# Mutating a nanobody against an alphaproteobacterial hemoglobin

The target is hemoglobin from Alphaproteobacteria: MTSILDQIGGEEALRRLVNRFYDLVETDPRGRQILHLHFRGHGLSHVREEQFNFLSGFLGGRRYYLEKHGNMDVKTMHAHIPIRAGDADDWLALMDQAILDCGLSGPHVDRMRATFTRVAHVLVNDLPASGIPA

The starting nanobody, numbered sequentially along its chain: QVQLVESGGGLVQAGGSLRLSCAASGFTFSIYDMAWFRRAPGKEREFVAAINAGGGSTFYTDSVKGRFTISRDHAKNTVSLQMNSLRPEDTAVYYCAAVVNEIEELRSREYWGQGTRVTVSA

In silico complex, binder last:
């Protein structure tokens, strides 16, 4: 009946979470590599919206990302970017802090965290580091 | 083998109605969200309507809201698009899609039908 998205408070709550997460990425030392990866992939002005669009559908809500792009293949979009286990750990740590900052808790949030853990580990790859300046 | 087969397209006058149907087989219908997309001549495929796996939530692109209704029938493994008050700009090939998240691959799995043509004459 109710999705994880509905249980955390719907699209408004998710937008607050995404915005808080990227605020932390921009200010916390653990966000430095994540921020660098965004410069290599896409412009900053769209990253918050793209993350919201993806997570909405991923958490059982409206699939904005699919509506806009016709598919959802985040792993392929990141296939050329070196992502290490430490990067996944940093992403998860900052997301956990954003969840706390937004006051989210309970079994539905525990399920969401488990999903995020799985997602972050899927992106880890063995690509060699690139020397291309940002 | 996964199959999505659309039917119900045709030629209709502006202001008229059509009902599209999509028969699904070869997968567990109840866990898939279902959607309709359309492709007008010379344009990219665009989203029209979606219904979640449970059937409780529906979504529409703005230009069809209030005129089109998506529904699904779990007993028949079908999804339908009732199109009312049709306009010439609704002319397109309409595609049925079945969508589920593949969390381990961080992507959605999408199956697509071959399409059914709708032509709305002025």
């Amino acid at each position: 009946m109710t999705s994880i998205l509905d249980q955390i408070g719907g699209e408004e709550a998710l937008r607050r979470l995404v915005n808080r997460f990227y605020d932390l990425v921009e200010t916390d030392p653990r966000g430095r590599q994540i921020l660098h990866l965004h410069f290599r992939g896409h412009g900053l002005s769209h990253v918050r919206e793209e993350q919201f669009n993806f997570l909405s559908g991923f958490l059982g809500g409206r699939r904005y990302y699919l509506e806009k792009h016709g598919n959802m293949d985040v792993k392929t979009m990141h296939a050329h970017i070196p992502i290490r286990a430490g990067d996944a750990d940093d992403w998860l740590a900052l997301m956990d802090q954003a969840i706390l900052d937004c006051g989210l808790s309970g079994p539905h949030v525990d399920r969401m965290r488990a999903t995020f853990t799985r997602v972050a580990h899927v992106l880890v790859n063995d690509l060699p580091a690139s020397g291309i300046p940002a | 083998q996964v199959q999505l087969v659309e039917s119900g397209g045709g030629l209709v006058q502006a202001g008229g109605s059509l009902r599209l149907s999509c028969a699904a087989s070869g997968f567990t219908f109840s866990i898939y969200d279902m959607a309709w997309f359309r492709r007008a001549p010379g344009k990219e495929r665009e989203f029209v309507a979606a219904i979640n796996a449970g059937g409780g939530s529906t979504f529409y692109t703005d230009s069809v809201k209030g005129r089109f209704t998506i529904s699904r029938d779990h007993a028949k493994n079908t999804v339908s698009l009732q199109m009312n008050s049709l306009r010439p700009e609704d002319t397109a090939v309409y595609y049925c899609a079945a969508v589920v998240n593949e969390i381990e691959e961080l992507r959605s799995r999408e199956y697509w039908g071959q399409g059914t043509r709708v032509t709305v004459s002025a």

All structures and binding changes described here are computational predictions, not experimental observations.

## E104R/L106V/E110R

What happens when two CDR3 glutamates become arginines and a leucine shrinks?

Result: E104R/L106V/E110R is predicted to be strongly deleterious, so the starting design remains the running best. There, binder E104 forms a salt bridge with target R118, and binder E110 hydrogen-bonds to the target's M72 backbone. Binder L106 sits among hydrophobic target residues F54, F58, V74, V119, V122 and L123. The variant cannot be placed reliably, so repulsion from R118 is only a possible explanation.

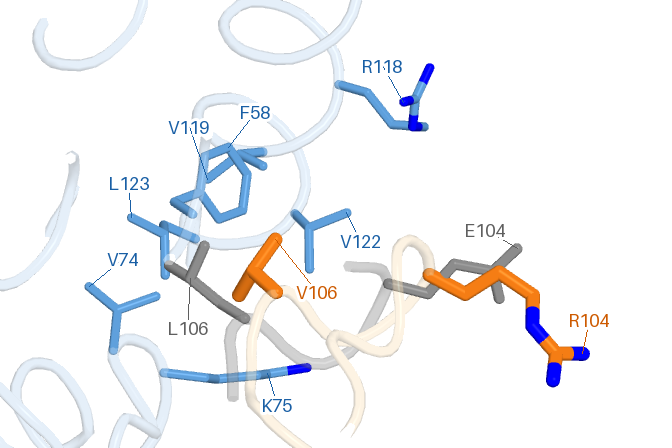
L106V and E104R near target F58, V74, R118 and V119, with old side chains gray, new ones orange and target residues blue. Only one of the repeated predictions is pictured each time, with dashes for its possible hydrogen bonds; the description keeps to bonds found in a majority of the models.

## F59Q/V100W/N101Q

How do glutamines in CDR2 and CDR3 fare alongside a new tryptophan?

Result: F59Q/V100W/N101Q comes out behind in the prediction and is dropped. Binder Q59 adds a hydrogen bond to target R62, Q101 retains one to target R63, and W100 only grazes target M72. Binder S108 loses its backbone pairing with M72. The mixed changes single out no one mutation.

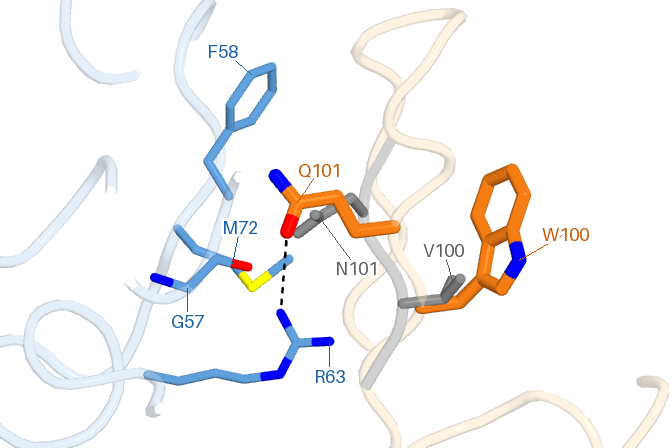
N101Q and V100W with target G57, F58, R63 and M72.

## N52K

What does a longer, positively charged side chain do at CDR2 position 52?

Result: N52K is predicted to strengthen binding and joins the running best. The asparagine has no consistent partner, whereas lysine hydrogen-bonds to the backbone of target loop residues G60 and G61. Its ammonium group suits exposed carbonyls, which apparently outweighs both the nearby positive charge of target R63 and the loss of backbone pairing between binder S108 and target M72.

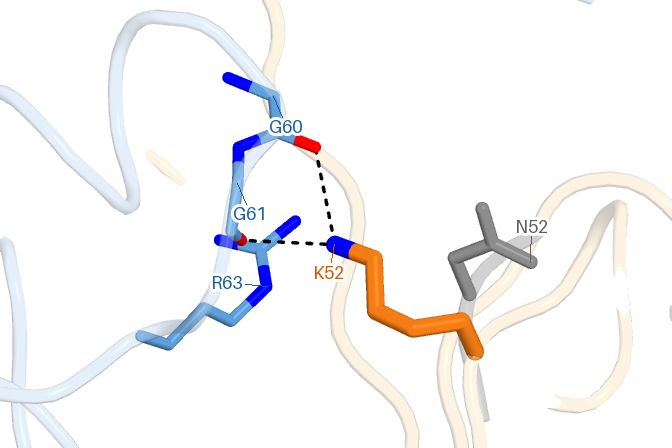
N52K with target G60, G61 and R63.

## F59V

Can valine stand in for the aromatic ring at CDR2 position 59?

Result: F59V is predicted to weaken binding, so F59 stays. Both residues touch target R62, but a small branched side chain probably covers arginine less well than a flat ring.

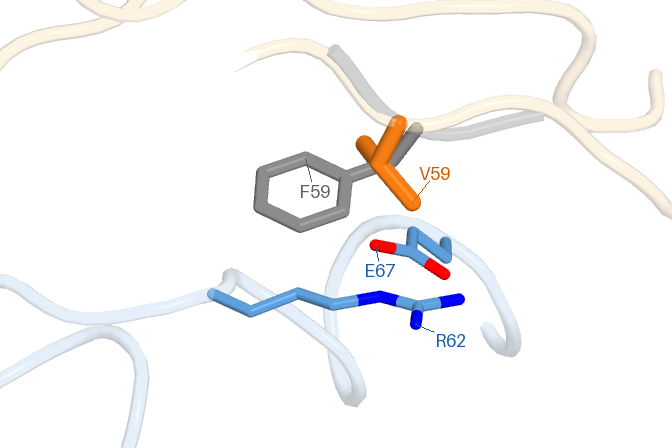
F59V with target R62 and E67.

## I103P

How does CDR3 respond to proline at position 103?

Result: I103P is predicted to be neutral and is not adopted. Isoleucine rests against target T115, while proline just brushes target R118. The T115 contact seems to contribute little.

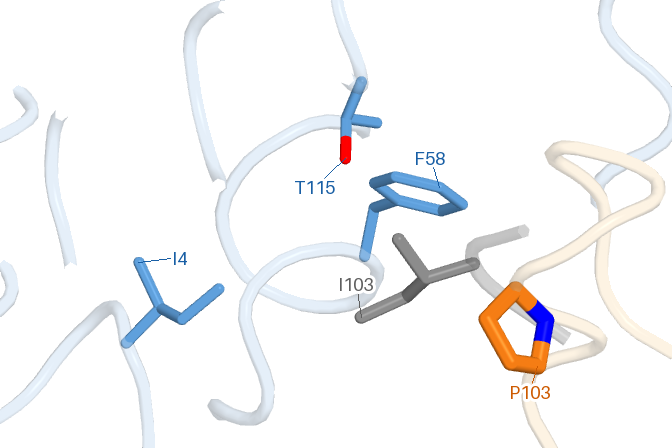
I103P with target I4, F58 and T115.

## F59Q

What does glutamine at binder position 59 do by itself?

Result: F59Q is deleterious in the prediction, and the running best is unchanged. Glutamine keeps contact with target R62 and adds a hydrogen bond. That bond must compete with water, and it may not repay the loss of the ring.

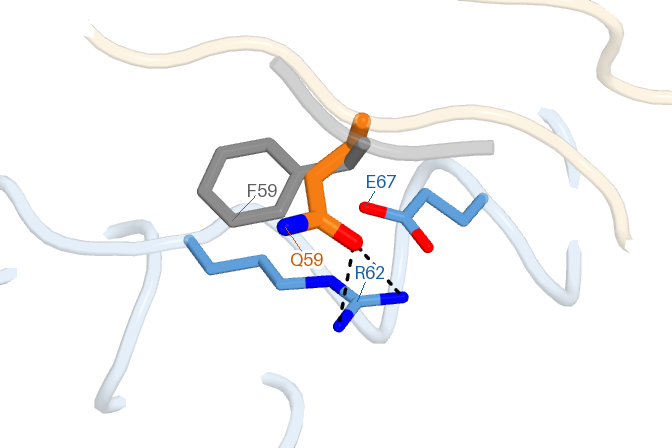
F59Q with target R62 and E67.

## E110Y

What follows from exchanging a CDR3 acid for an aromatic residue?

Result: E110Y comes out ahead in the prediction, making N52K/E110Y the running best. Glutamate contacts target N71 and hydrogen-bonds to the M72 backbone, whereas tyrosine lies against target L66 and G70. The nanobody shifts, pairing the backbones of its L106 and S108 with target V74 and M72, while its N101 lets go of target G57 and F58. Both the ring's nonpolar contacts and the backbone pairing may contribute.

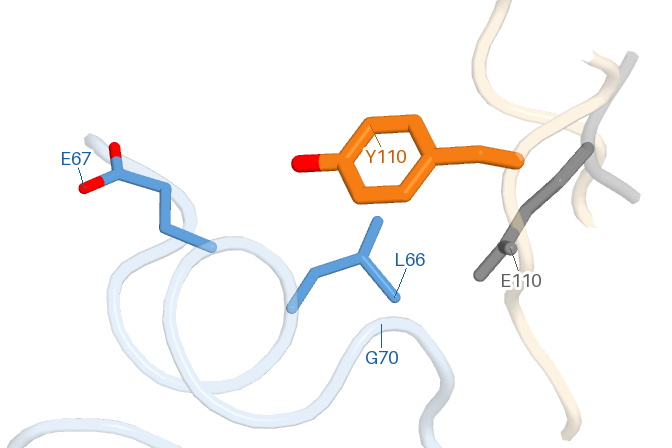
E110Y with target L66, E67 and G70, the old binder superimposed on the new pose.

## D33E

Does the length of the acid at CDR1 position 33 matter?

Result: D33E leaves predicted binding about the same and is set aside. Either acid forms a salt bridge with target R63, suggesting that both have adequate reach.

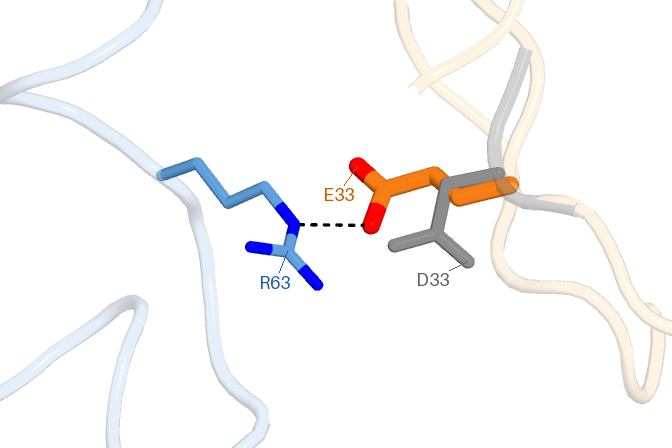
D33E with target R63.

## I103P with Y110 present

Does proline behave differently now that the nanobody has shifted?

Result: I103P is again predicted to be neutral, and I103 stays. Isoleucine now only skims target R118, and proline has no lasting contact, so there is probably little to lose. A new salt bridge between binder R107 and target D73 brings no evident gain.

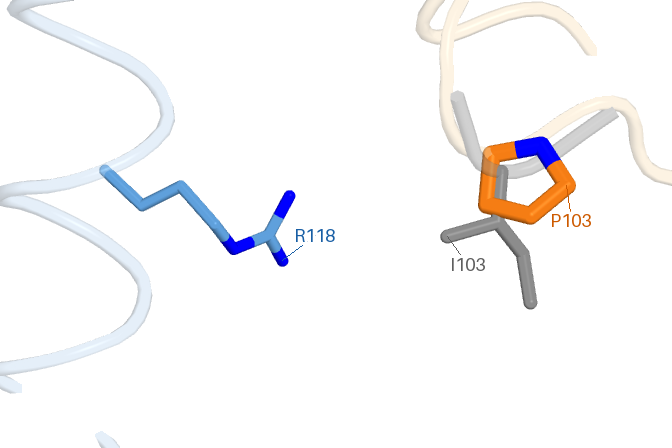
I103P with target R118.

## G55L

What comes of giving CDR2 position 55 a hydrophobic side chain?

Result: G55L comes out level in the prediction and is not kept. Glycine has no stable partner, while leucine reaches target M1 and T2. Chain ends are often mobile, which may make them poor anchors.

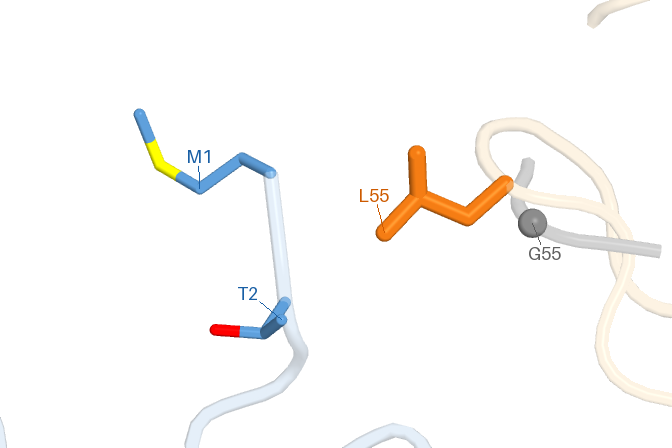
G55L with target M1 and T2.

## S108I

How does a bulkier, nonpolar residue fare at CDR3 position 108?

Result: S108I is predicted to weaken binding and is discarded. Serine fits against target L66 and M72, pairing with the latter's backbone. Isoleucine instead meets target F54 and F58, and the nanobody moves. Binder L106 loses its backbone bond to target V74, and binder Y110 leaves target G70. The new hydrophobic contacts seem to come at the expense of the surrounding fit.

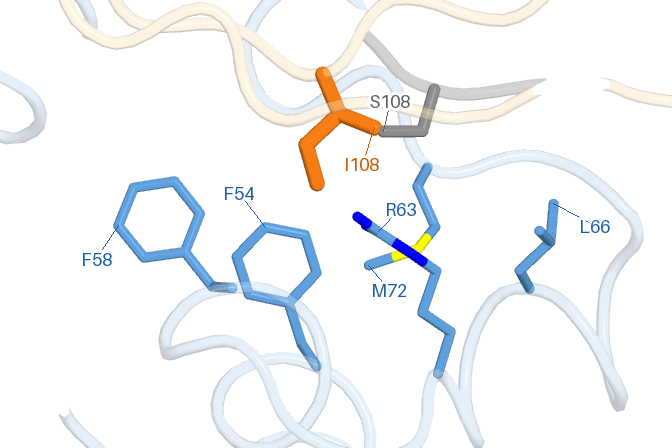
S108I with target F54, F58, R63, L66 and M72.

## L106G

What happens when CDR3 position 106 loses its side chain?

Result: L106G is predicted to be neutral, and the running best keeps leucine. L106 contacts target V74, K75, V119 and V122, whereas glycine makes only glancing contacts and lacks the V74 backbone bond. The nanobody resettles, bringing its framework F37 against target L66 and G70 and bonding its N101 to the target's G57 backbone. These gains may offset the loss.

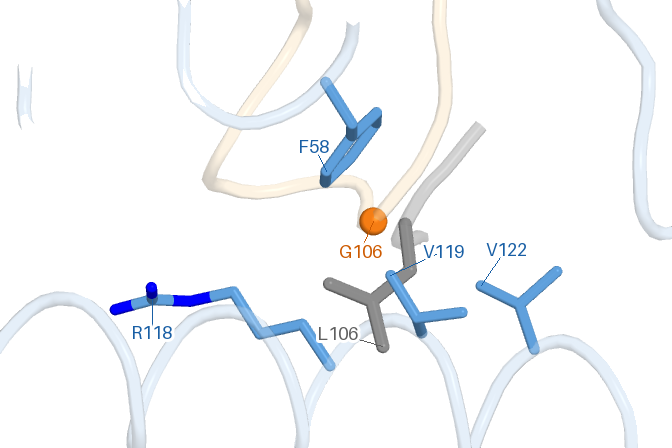
L106G with target F58, R118, V119 and V122, the old binder superimposed on the new pose.

## V99F/L106F/R109Y

How does the interface respond to three new aromatic rings in CDR3?

Result: V99F/L106F/R109Y falls far behind in the prediction and is dropped. Binder F99 keeps valine's partners, target R63 and L66. Binder F106 touches target F58 and V119 but loses the V74 backbone bond, and binder Y109 gives up arginine's faint contacts. The nanobody shifts and its S108 unpairs from target M72. Crowding is plausible, though no mutation is isolated.

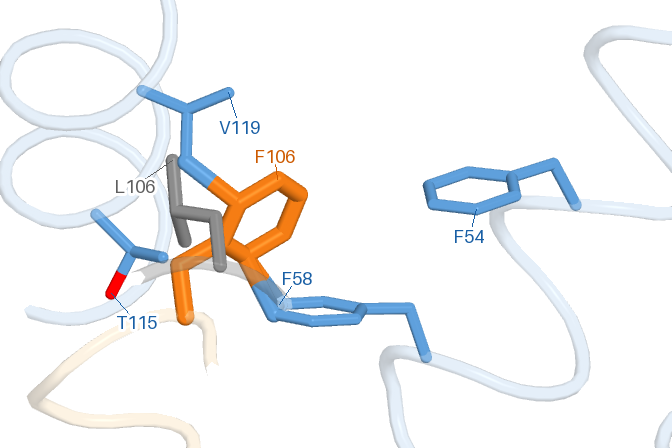
L106F with target F54, F58, T115 and V119, the old binder superimposed on the new pose.

## L106G/S108K/Y110V

What if two CDR3 side chains shrink while a lysine goes between them?

Result: L106G/S108K/Y110V is predicted to weaken binding greatly and is not carried forward. The replaced residues together hold target L66, G70, M72 and V74. No dependable pose emerges, so the new contacts are unknown. Since L106G alone is neutral, the cost probably comes from the other mutations or the combination.

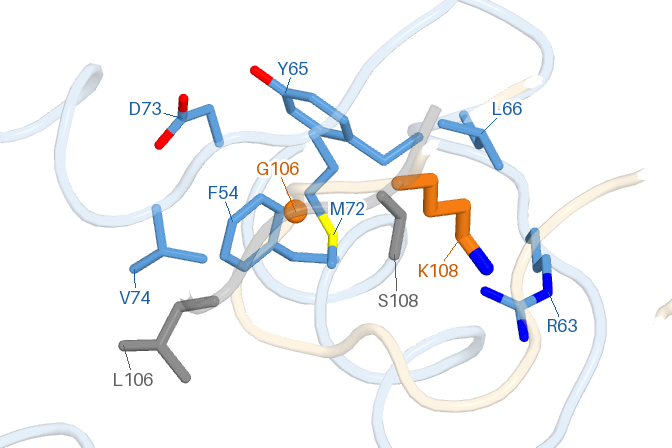
S108K and L106G near target F54, L66, M72 and V74, the variant superimposed on the earlier design's pose.

## F59W/V99W/L106K

How do two tryptophans fare with a lysine at binder position 106?

Result: The prediction for F59W/V99W/L106K is strongly deleterious, and the running best stands. The tryptophans retain contact with target R62, R63 and L66, but lysine finds no steady partner in place of leucine's. In the altered pose, binder K52 and N101 lose hydrogen bonds to target G61 and R63. A charge probably suits leucine's largely hydrophobic patch poorly, although tryptophan's bulk could also be responsible.

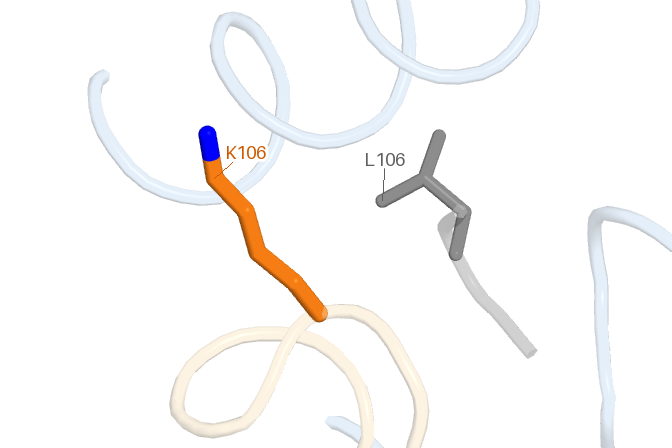
L106K, the old binder superimposed on the new pose, with no target residue near enough to draw.

## F59Y

Does adding a hydroxyl to the binder's ring at position 59 matter?

Result: F59Y makes little predicted difference, so F59 remains. Tyrosine leans on target R62 as phenylalanine does. Set beside valine and glutamine, this suggests that the aromatic face is what counts.

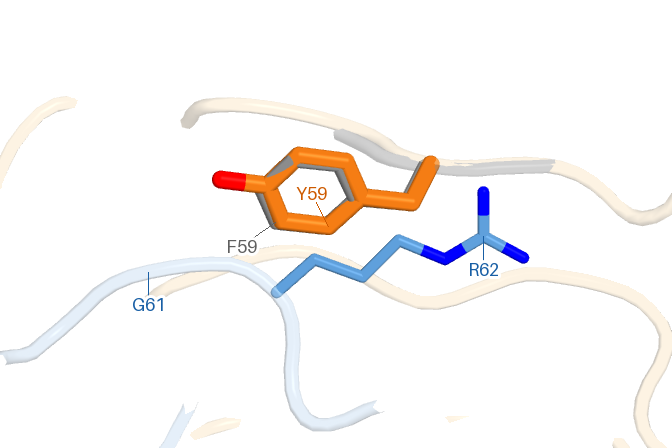
F59Y with target G61 and R62.

## D33E/N101D/I103P

What happens when two previously neutral mutations accompany a new CDR3 acid?

Result: D33E/N101D/I103P is predicted to be beneficial, and all three mutations enter the running best. At binder position 101, a hydrogen bond to target R63 becomes a salt bridge. Binder E33 maintains the other bridge to R63, and P103 stays at the fringe of target R118. Extra negative charge around R63 is the likeliest explanation, but N101D is never tested alone and may depend on its companions.

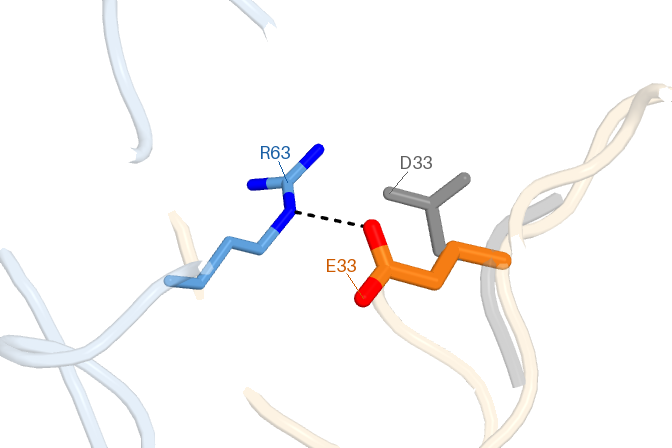
D33E with target R63.

## Y110K

Can lysine take the place of tyrosine at CDR3 position 110?

Result: Y110K comes out behind in the prediction, so Y110 stays. Lysine still touches target G70 and hydrogen-bonds to the backbone of target L66 and H69. However, the ring's packing against L66 disappears, as does that of binder V99. Nonpolar cover for L66 appears more valuable than the added polar bonds.

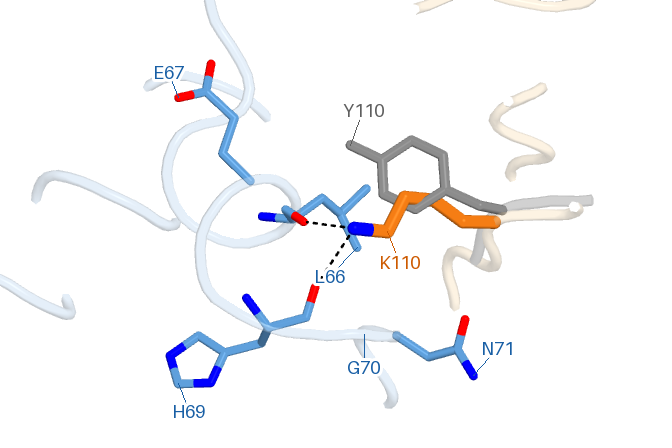
Y110K with target L66, E67, H69, G70 and N71.

## The final design: D33E/N52K/N101D/I103P/E110Y

The best design overall is predicted to bind far better than the start, and its interface is modelled with confidence.

Its sequence: QVQLVESGGGLVQAGGSLRLSCAASGFTFSIYEMAWFRRAPGKEREFVAAIKAGGGSTFYTDSVKGRFTISRDHAKNTVSLQMNSLRPEDTAVYYCAAVVDEPEELRSRYYWGQGTRVTVSA

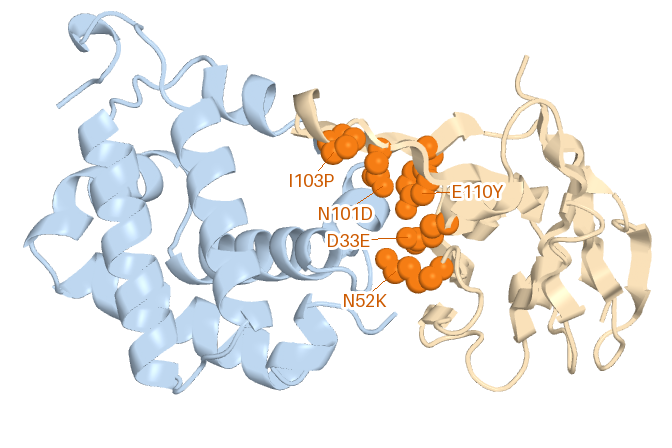
The final complex, with the target pale blue, the binder pale orange and side chains that differ from the start as orange spheres.

## What this target wants from a binder

Around the target's G60–R63 loop, the predictions favor acids at binder positions 33 and 101 for R63, lysine at 52 for the glycine backbone, and phenylalanine or tyrosine at 59 against R62.

Along target L66–V74, they favor tyrosine at binder position 110 and a small serine at 108, with the CDR3 backbone paired to target M72 and V74. Binder V99 and L106 add nonpolar contact, although glycine is tolerated at 106. The single mutations at binder positions 55 and 103 make little difference.

The predictions argue against removing the ring at binder position 59 or 110, placing isoleucine at 108, and combining mutations that bring large rings or new positive charges into CDR3.